Designing a minibinder against a bacterial plasmid stabilization protein

The target is a bacterial plasmid stabilization protein, and the starting design is an 87-residue minibinder.

Target: MTVQFHPDAELEFKKAIEYYEQQERGLGIKFSGEVKRVLERIRINPTAWTSISKNLRRSLTNRFPYGILYHYSEANNIIYVVAVMHLHKEPKYWRDRME

Starting design: MEKLKRRFARLIARMIVMWGEVDSAYNVYDAAYYEYMNAKGAGKATPAQLKKMNDAYAEYAKRFDALEVVEDKYLETKLRIEILEAQ

Predicted starting complex, target first:
Amino acid sequence: MTVQFHPDAELEFKKAIEYYEQQERGLGIKFSGEVKRVLERIRINPTAWTSISKNLRRSLTNRFPYGILYHYSEANNIIYVVAVMHLHKEPKYWRDRME
Amino acid sequence: MEKLKRRFARLIARMIVMWGEVDSAYNVYDAAYYEYMNAKGAGKATPAQLKKMNDAYAEYAKRFDALEVVEDKYLETKLRIEILEAQ
Repeated sequence: MTVQFHPDAELEFKKAIEYYEQQERGLGIKFSGEVKRVLERIRINPTAWTSISKNLRRSLTNRFPYGILYHYSEANNIIYVVAVMHLHKEPKYWRDRME
Repeated sequence: MEKLKRRFARLIARMIVMWGEVDSAYNVYDAAYYEYMNAKGAGKATPAQLKKMNDAYAEYAKRFDALEVVEDKYLETKLRIEILEAQ
């Protein structure tokens, strides 16, 4: 199973890491570790998480207010990360990434 | 080894159930959050709405913390199996 990031999702991830590291040394590493936990949960069962649209699911970090939006291509066995999004952000800002 | 692999399988099954519980608890919190925030923006938020939101968050956090305890055991068990299989 392959995990791929949309370029904008990868940028969101990097910026969130930098933000948290600026708040406290080592906090960006903890955030990255939580995202790795989310990806492991998705790999174990890609369809276990709430579907927010026909092709899109969201899984959650615990200590950080972030959701990982992803598409699972069963045919290609690929998890495509669409967004690393701060929760309660403007709905559907990621919609153009699906195209 | 067989006892360890049976424990590993039980941990996975438990985590999948707990993921659904965490996700459900988050959705309850998310709904209460928007109810409170919409009412607050209209100058009509009540102490009951705030309490409902805070209680829902506490339940979500409790379930997520419990999930992470089980996930730590899963990761530990996975590592032990990998080490033994490498021998």

The target's site spans a helical stretch from E34 to I44, strand residues R58 and L60, and loops carrying W49, T50, N62, R63 and H88. The binder meets it with two helices. All structures and binding effects here are model predictions, not experimental findings. Each step edits the binder's parent sequence, the best design so far.

Binder D23, in the first helix, hydrogen-bonds to target T50 and its backbone and forms a salt bridge with R58. Is D23->Y a poorer binder than the parent sequence? Yes, it is predicted to be poorer. No reliable pose emerges, perhaps because a bulky, neutral ring cannot replace a compact carboxylate.

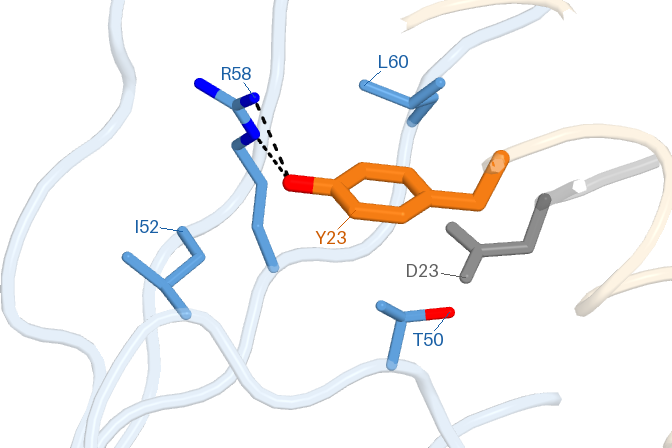
D23->Y beside target T50 and R58, with the old side chain gray, the new one orange and target residues blue. Throughout, dashed lines are the polar contacts of just the one model drawn; a bond that most other predictions lack is treated as absent in the text.

Binder D65, in the second helix, hydrogen-bonds to target N62 and pairs with R63. Is D65->S bad news? Yes, predicted binding suffers. The binder's placement becomes uncertain, plausibly because serine has no charge to offer R63.

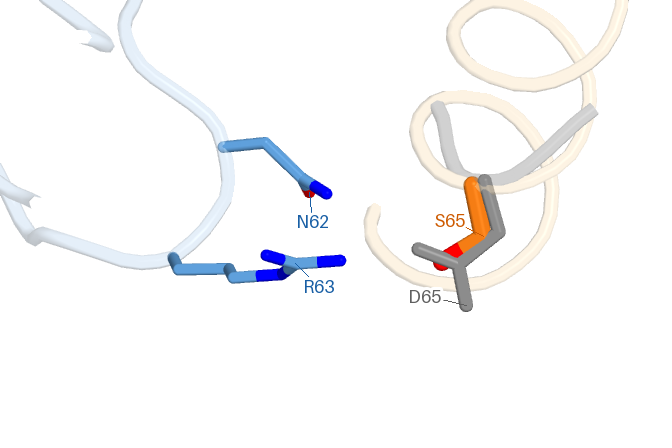
D65->S beside target N62 and R63.

Binder L75, in the second helix, only grazes target R37. What should we expect from L75->Y? Probably stronger engagement. Tyrosine lies against R37 and E40, and its reach likely helps, although binder W19 loses touch with target A48 and binder E68 with target R41. The edit enters the parent sequence.

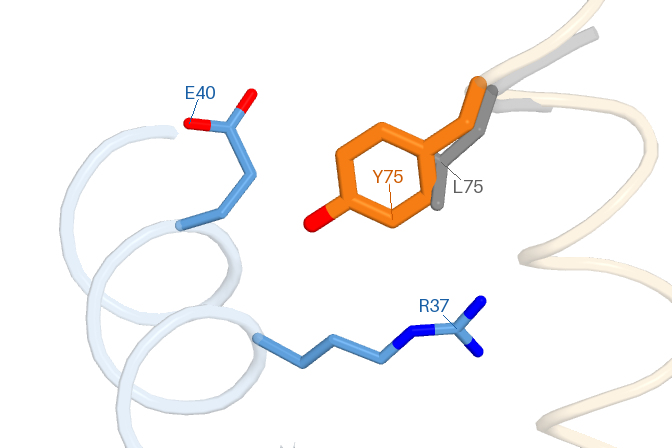
L75->Y beside target R37 and E40.

Binder F64, in the second helix, nestles against target R41, L60, T61 and N62. How would you characterise F64->V? Neutral: predicted binding is about the same, and F64 stays. Valine rests against N62 and R63, suggesting that a smaller nonpolar side chain can serve here.

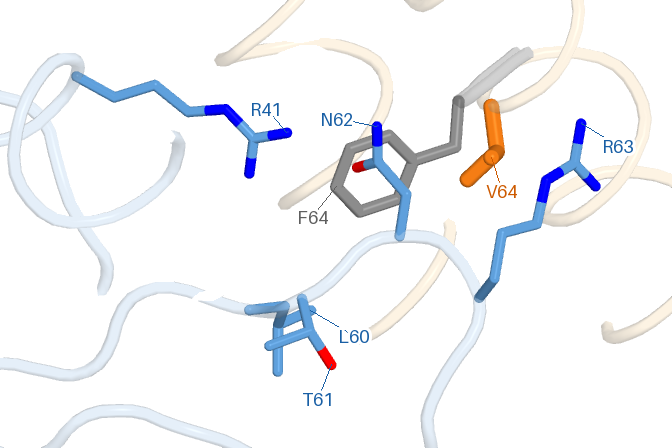
F64->V among target R41, L60, T61, N62 and R63.

Binder Y26, in the first helix, lies against target R58, L60 and L87. Does Y26->Q make a poorer binder? Yes, far poorer in the prediction, with no dependable pose. Flexible, polar glutamine presumably cannot cover the leucines and arginine as a broad ring does.

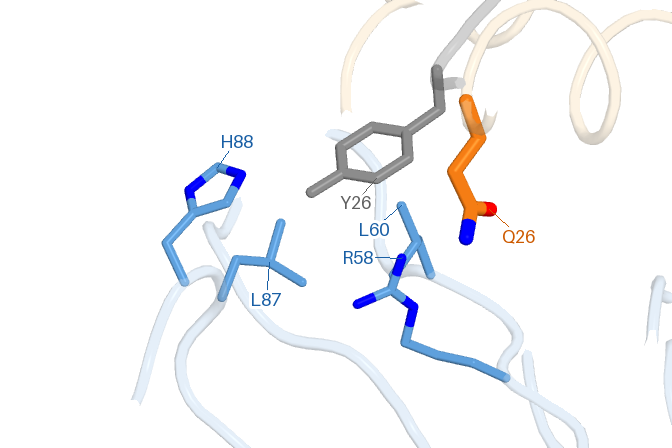
Y26->Q near target R58, L60 and L87.

Further along that helix, binder Y33 leans on target H88. Is Y33->N bad news? Yes, modelled binding suffers. Asparagine makes no lasting contact, binder Y29 and D30 also let go of H88, and binder D23 loses its salt bridge to R58. The ring seems to steady its neighbours' hold.

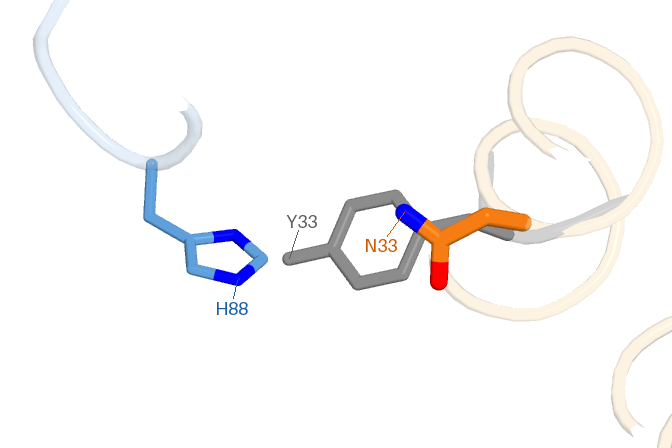
Y33->N beside target H88.

Return to binder D65 and its bonds to target N62 and R63. What follows from D65->H? Probably weaker engagement. Histidine finds no stable partner on the target and, like serine, lacks the negative charge that likely matters here.

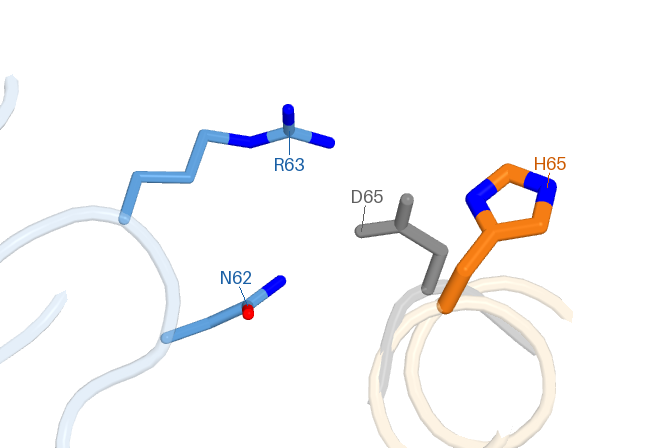
D65->H beside target N62 and R63.

Binder F64 still sits against target R41, L60, T61 and N62. What is the effect of F64->H? Strongly unfavourable: predicted binding suffers badly, and no trustworthy pose is found. Since valine is tolerated, nonpolar character may count for more than having a ring.

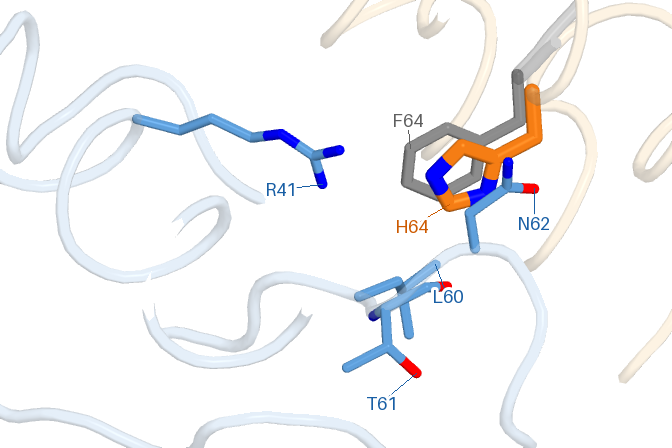
F64->H among target R41, L60, T61 and N62.

Take the same phenylalanine, with the same neighbours. Is F64->D a poorer binder? Yes, it is computed to be poorer. Aspartate touches target N62 and hydrogen-bonds to the R63 backbone, but binder Y60 loses its bond to the target's T61 backbone. Polarity again seems unwelcome, though the contacts do not explain why histidine fares worse.

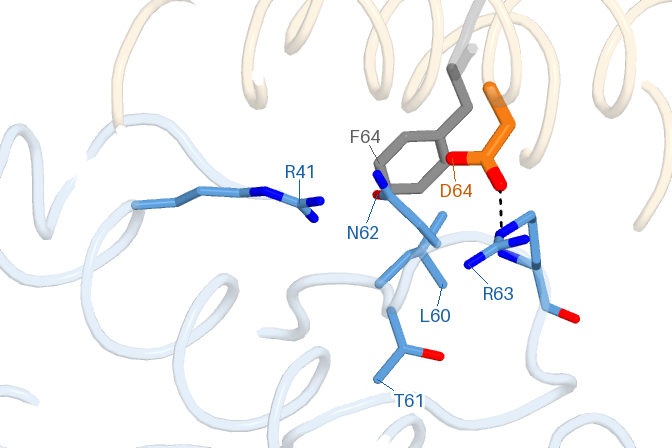
F64->D among target R41, L60, T61, N62 and R63.

Binder Y74, in the second helix, hydrogen-bonds to target E40 and rests on E40 and I44. Is Y74->H bad news? Yes, predicted binding falls, and the pose is left in doubt. The shorter ring may be unable to reach E40 while covering I44.

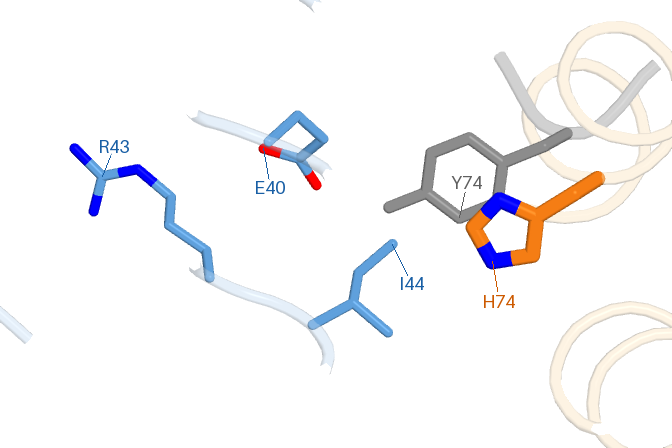
Y74->H near target E40, R43 and I44.

Next door, binder Y75 lies across target R37 and E40. What would you predict for Y75->D? Probably little change in engagement, so Y75 stays. Aspartate forms a salt bridge with R37 while binder D72 loses its own. Charge pairing may substitute for packing here, without a net gain.

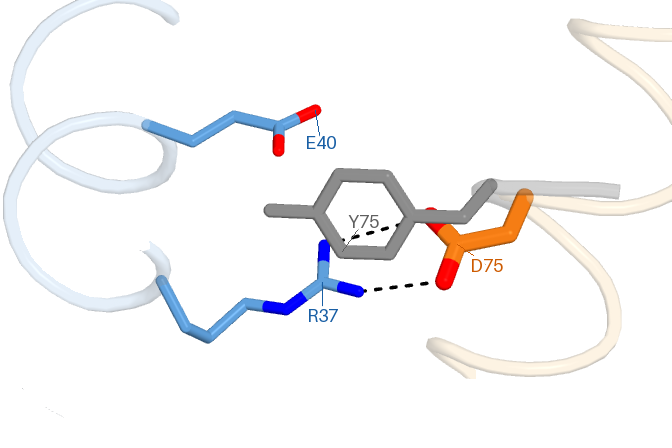
Y75->D beside target R37 and E40.

Back at binder Y74, the hydroxyl bonds to target E40 and the ring covers I44. How does Y74->F affect binding? Unfavourably, according to the prediction. Phenylalanine keeps I44 but loses E40, and binder Y75 slips off R37 and E40. Binder I16 gains contact with target N45, evidently too little to compensate. Only the hydroxyl is removed, so its hydrogen bond likely anchors this region.

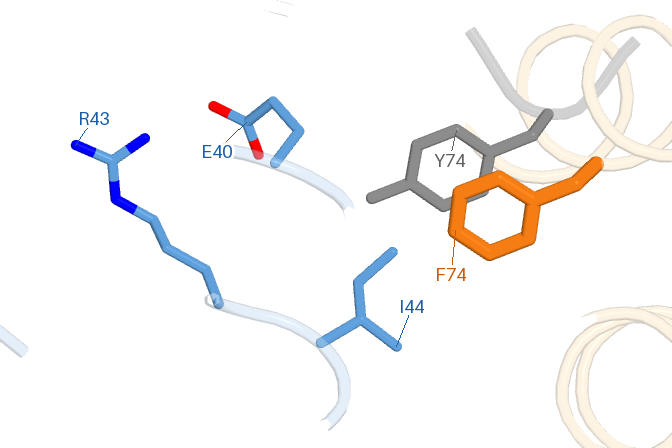
Y74->F near target E40, R43 and I44.

Binder E68, in the second helix, touches and hydrogen-bonds to target N62 and pairs with R63, but sits near the like-charged E34. Is E68->D a poorer binder? No, it is a better one in the model, and it joins the parent sequence. Aspartate keeps both bonds and adds a salt bridge to R37. Binder E71 settles against target R41, while binder Y60 loses its bond to T61. E34 remains close, so the gain may reflect better placement of the charge rather than relief of repulsion.

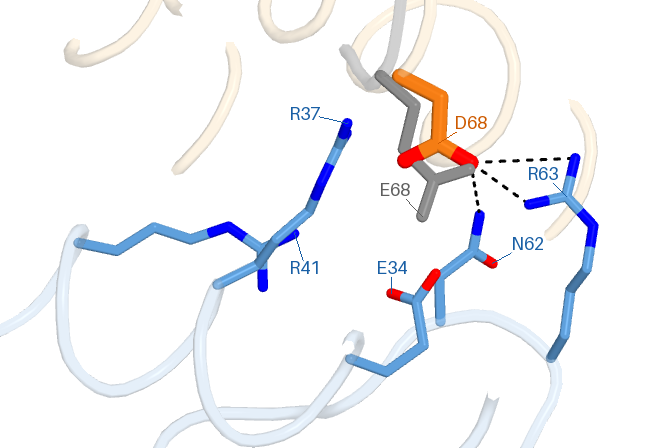
E68->D among target E34, R37, R41, N62 and R63.

Consider binder D23 again, bonded to target T50 and paired with R58. Is D23->K bad news? Yes, predicted binding suffers severely, and no credible pose remains. Like tyrosine, lysine gives up the carboxylate, and it also brings a positive charge that R58 probably repels.

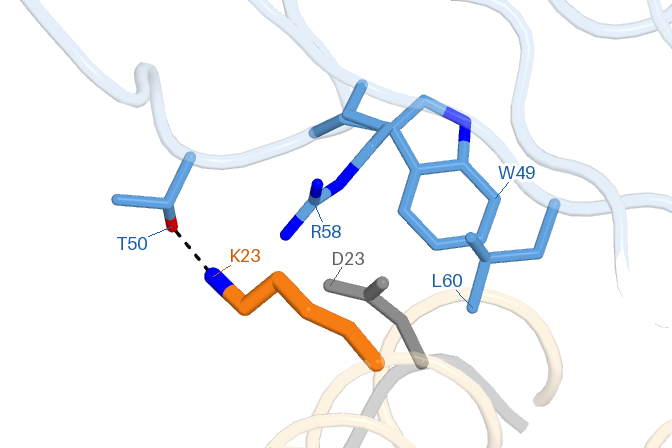
D23->K near target W49, T50 and R58.

In the current parent sequence, binder D65 holds a salt bridge with target R63. What do you expect of D65->T? Probably much weaker engagement. Threonine makes no persistent contact, although binder Y60 regains its bond to target T61. Every replacement tried here removes the charge, the likely common cause. Threonine's branched shape may also strain the helix.

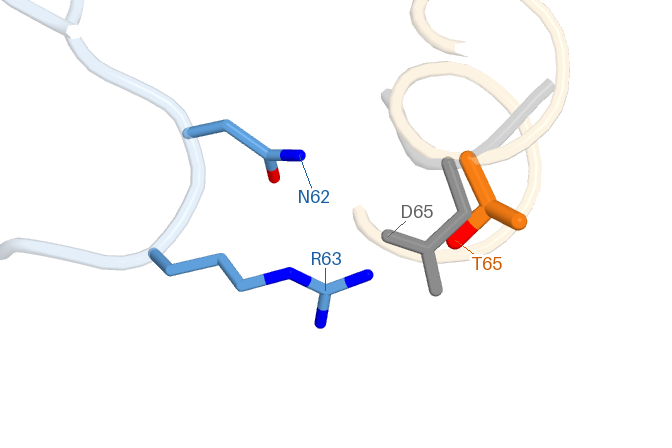
D65->T beside target N62 and R63.

Binder W19, in the first helix, presses against target R41, I44 and W49. How would you characterise W19->F? Strongly favourable: predicted binding improves greatly, and the edit is kept. Phenylalanine retains those contacts and reaches A48, and binder I16 now meets target I44, although binder D68 loses its salt bridge to R37. The smaller ring probably fits this largely nonpolar patch more snugly.

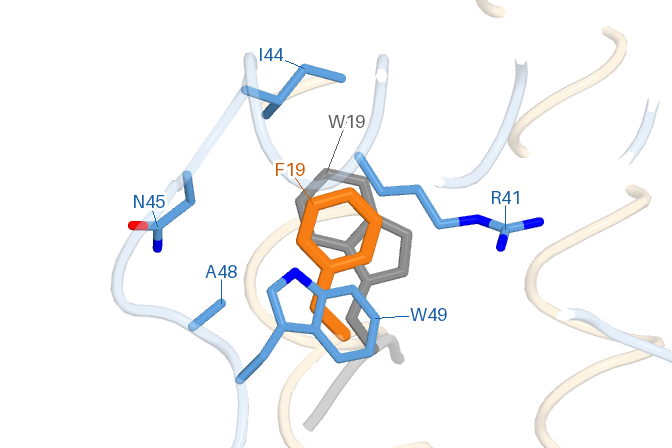
W19->F among target R41, I44, A48 and W49.

The best design overall carries L75->Y, E68->D and W19->F. It is predicted to bind far better than the starting design, with a confidently modelled interface.

Final design: MEKLKRRFARLIARMIVMFGEVDSAYNVYDAAYYEYMNAKGAGKATPAQLKKMNDAYAEYAKRFDALDVVEDKYYETKLRIEILEAQ

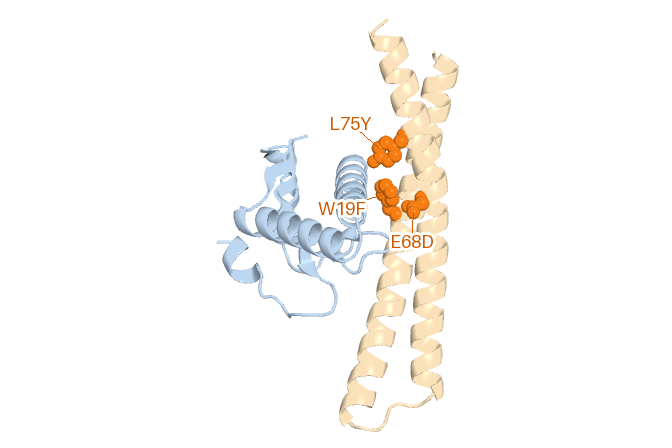
The final complex, with the target pale blue, the binder pale orange and side chains that differ from the start as orange spheres.

So what does this target want? On the binder's first helix, the predictions favor phenylalanine over tryptophan at 19, against target I44, A48 and W49. They favor aspartate at 23 for target T50 and R58, and tyrosines at 26 and 33 for the L60 and L87 patch and for H88.

On the second helix, they favor a nonpolar residue at 64, either phenylalanine or valine, and aspartates at 65 and 68 facing the target's arginines and N62. Binder E71 and D72 also pair with arginines, though neither is tested. Position 74 does best with tyrosine, whose hydroxyl reaches target E40, while 75 accepts tyrosine or aspartate beside target R37.

The predictions argue against losing the acids at 23 or 65, and especially against a positive charge at 23. They also disfavor polar side chains at 64, amides in place of the rings at 26 and 33, and giving up the hydroxyl at 74.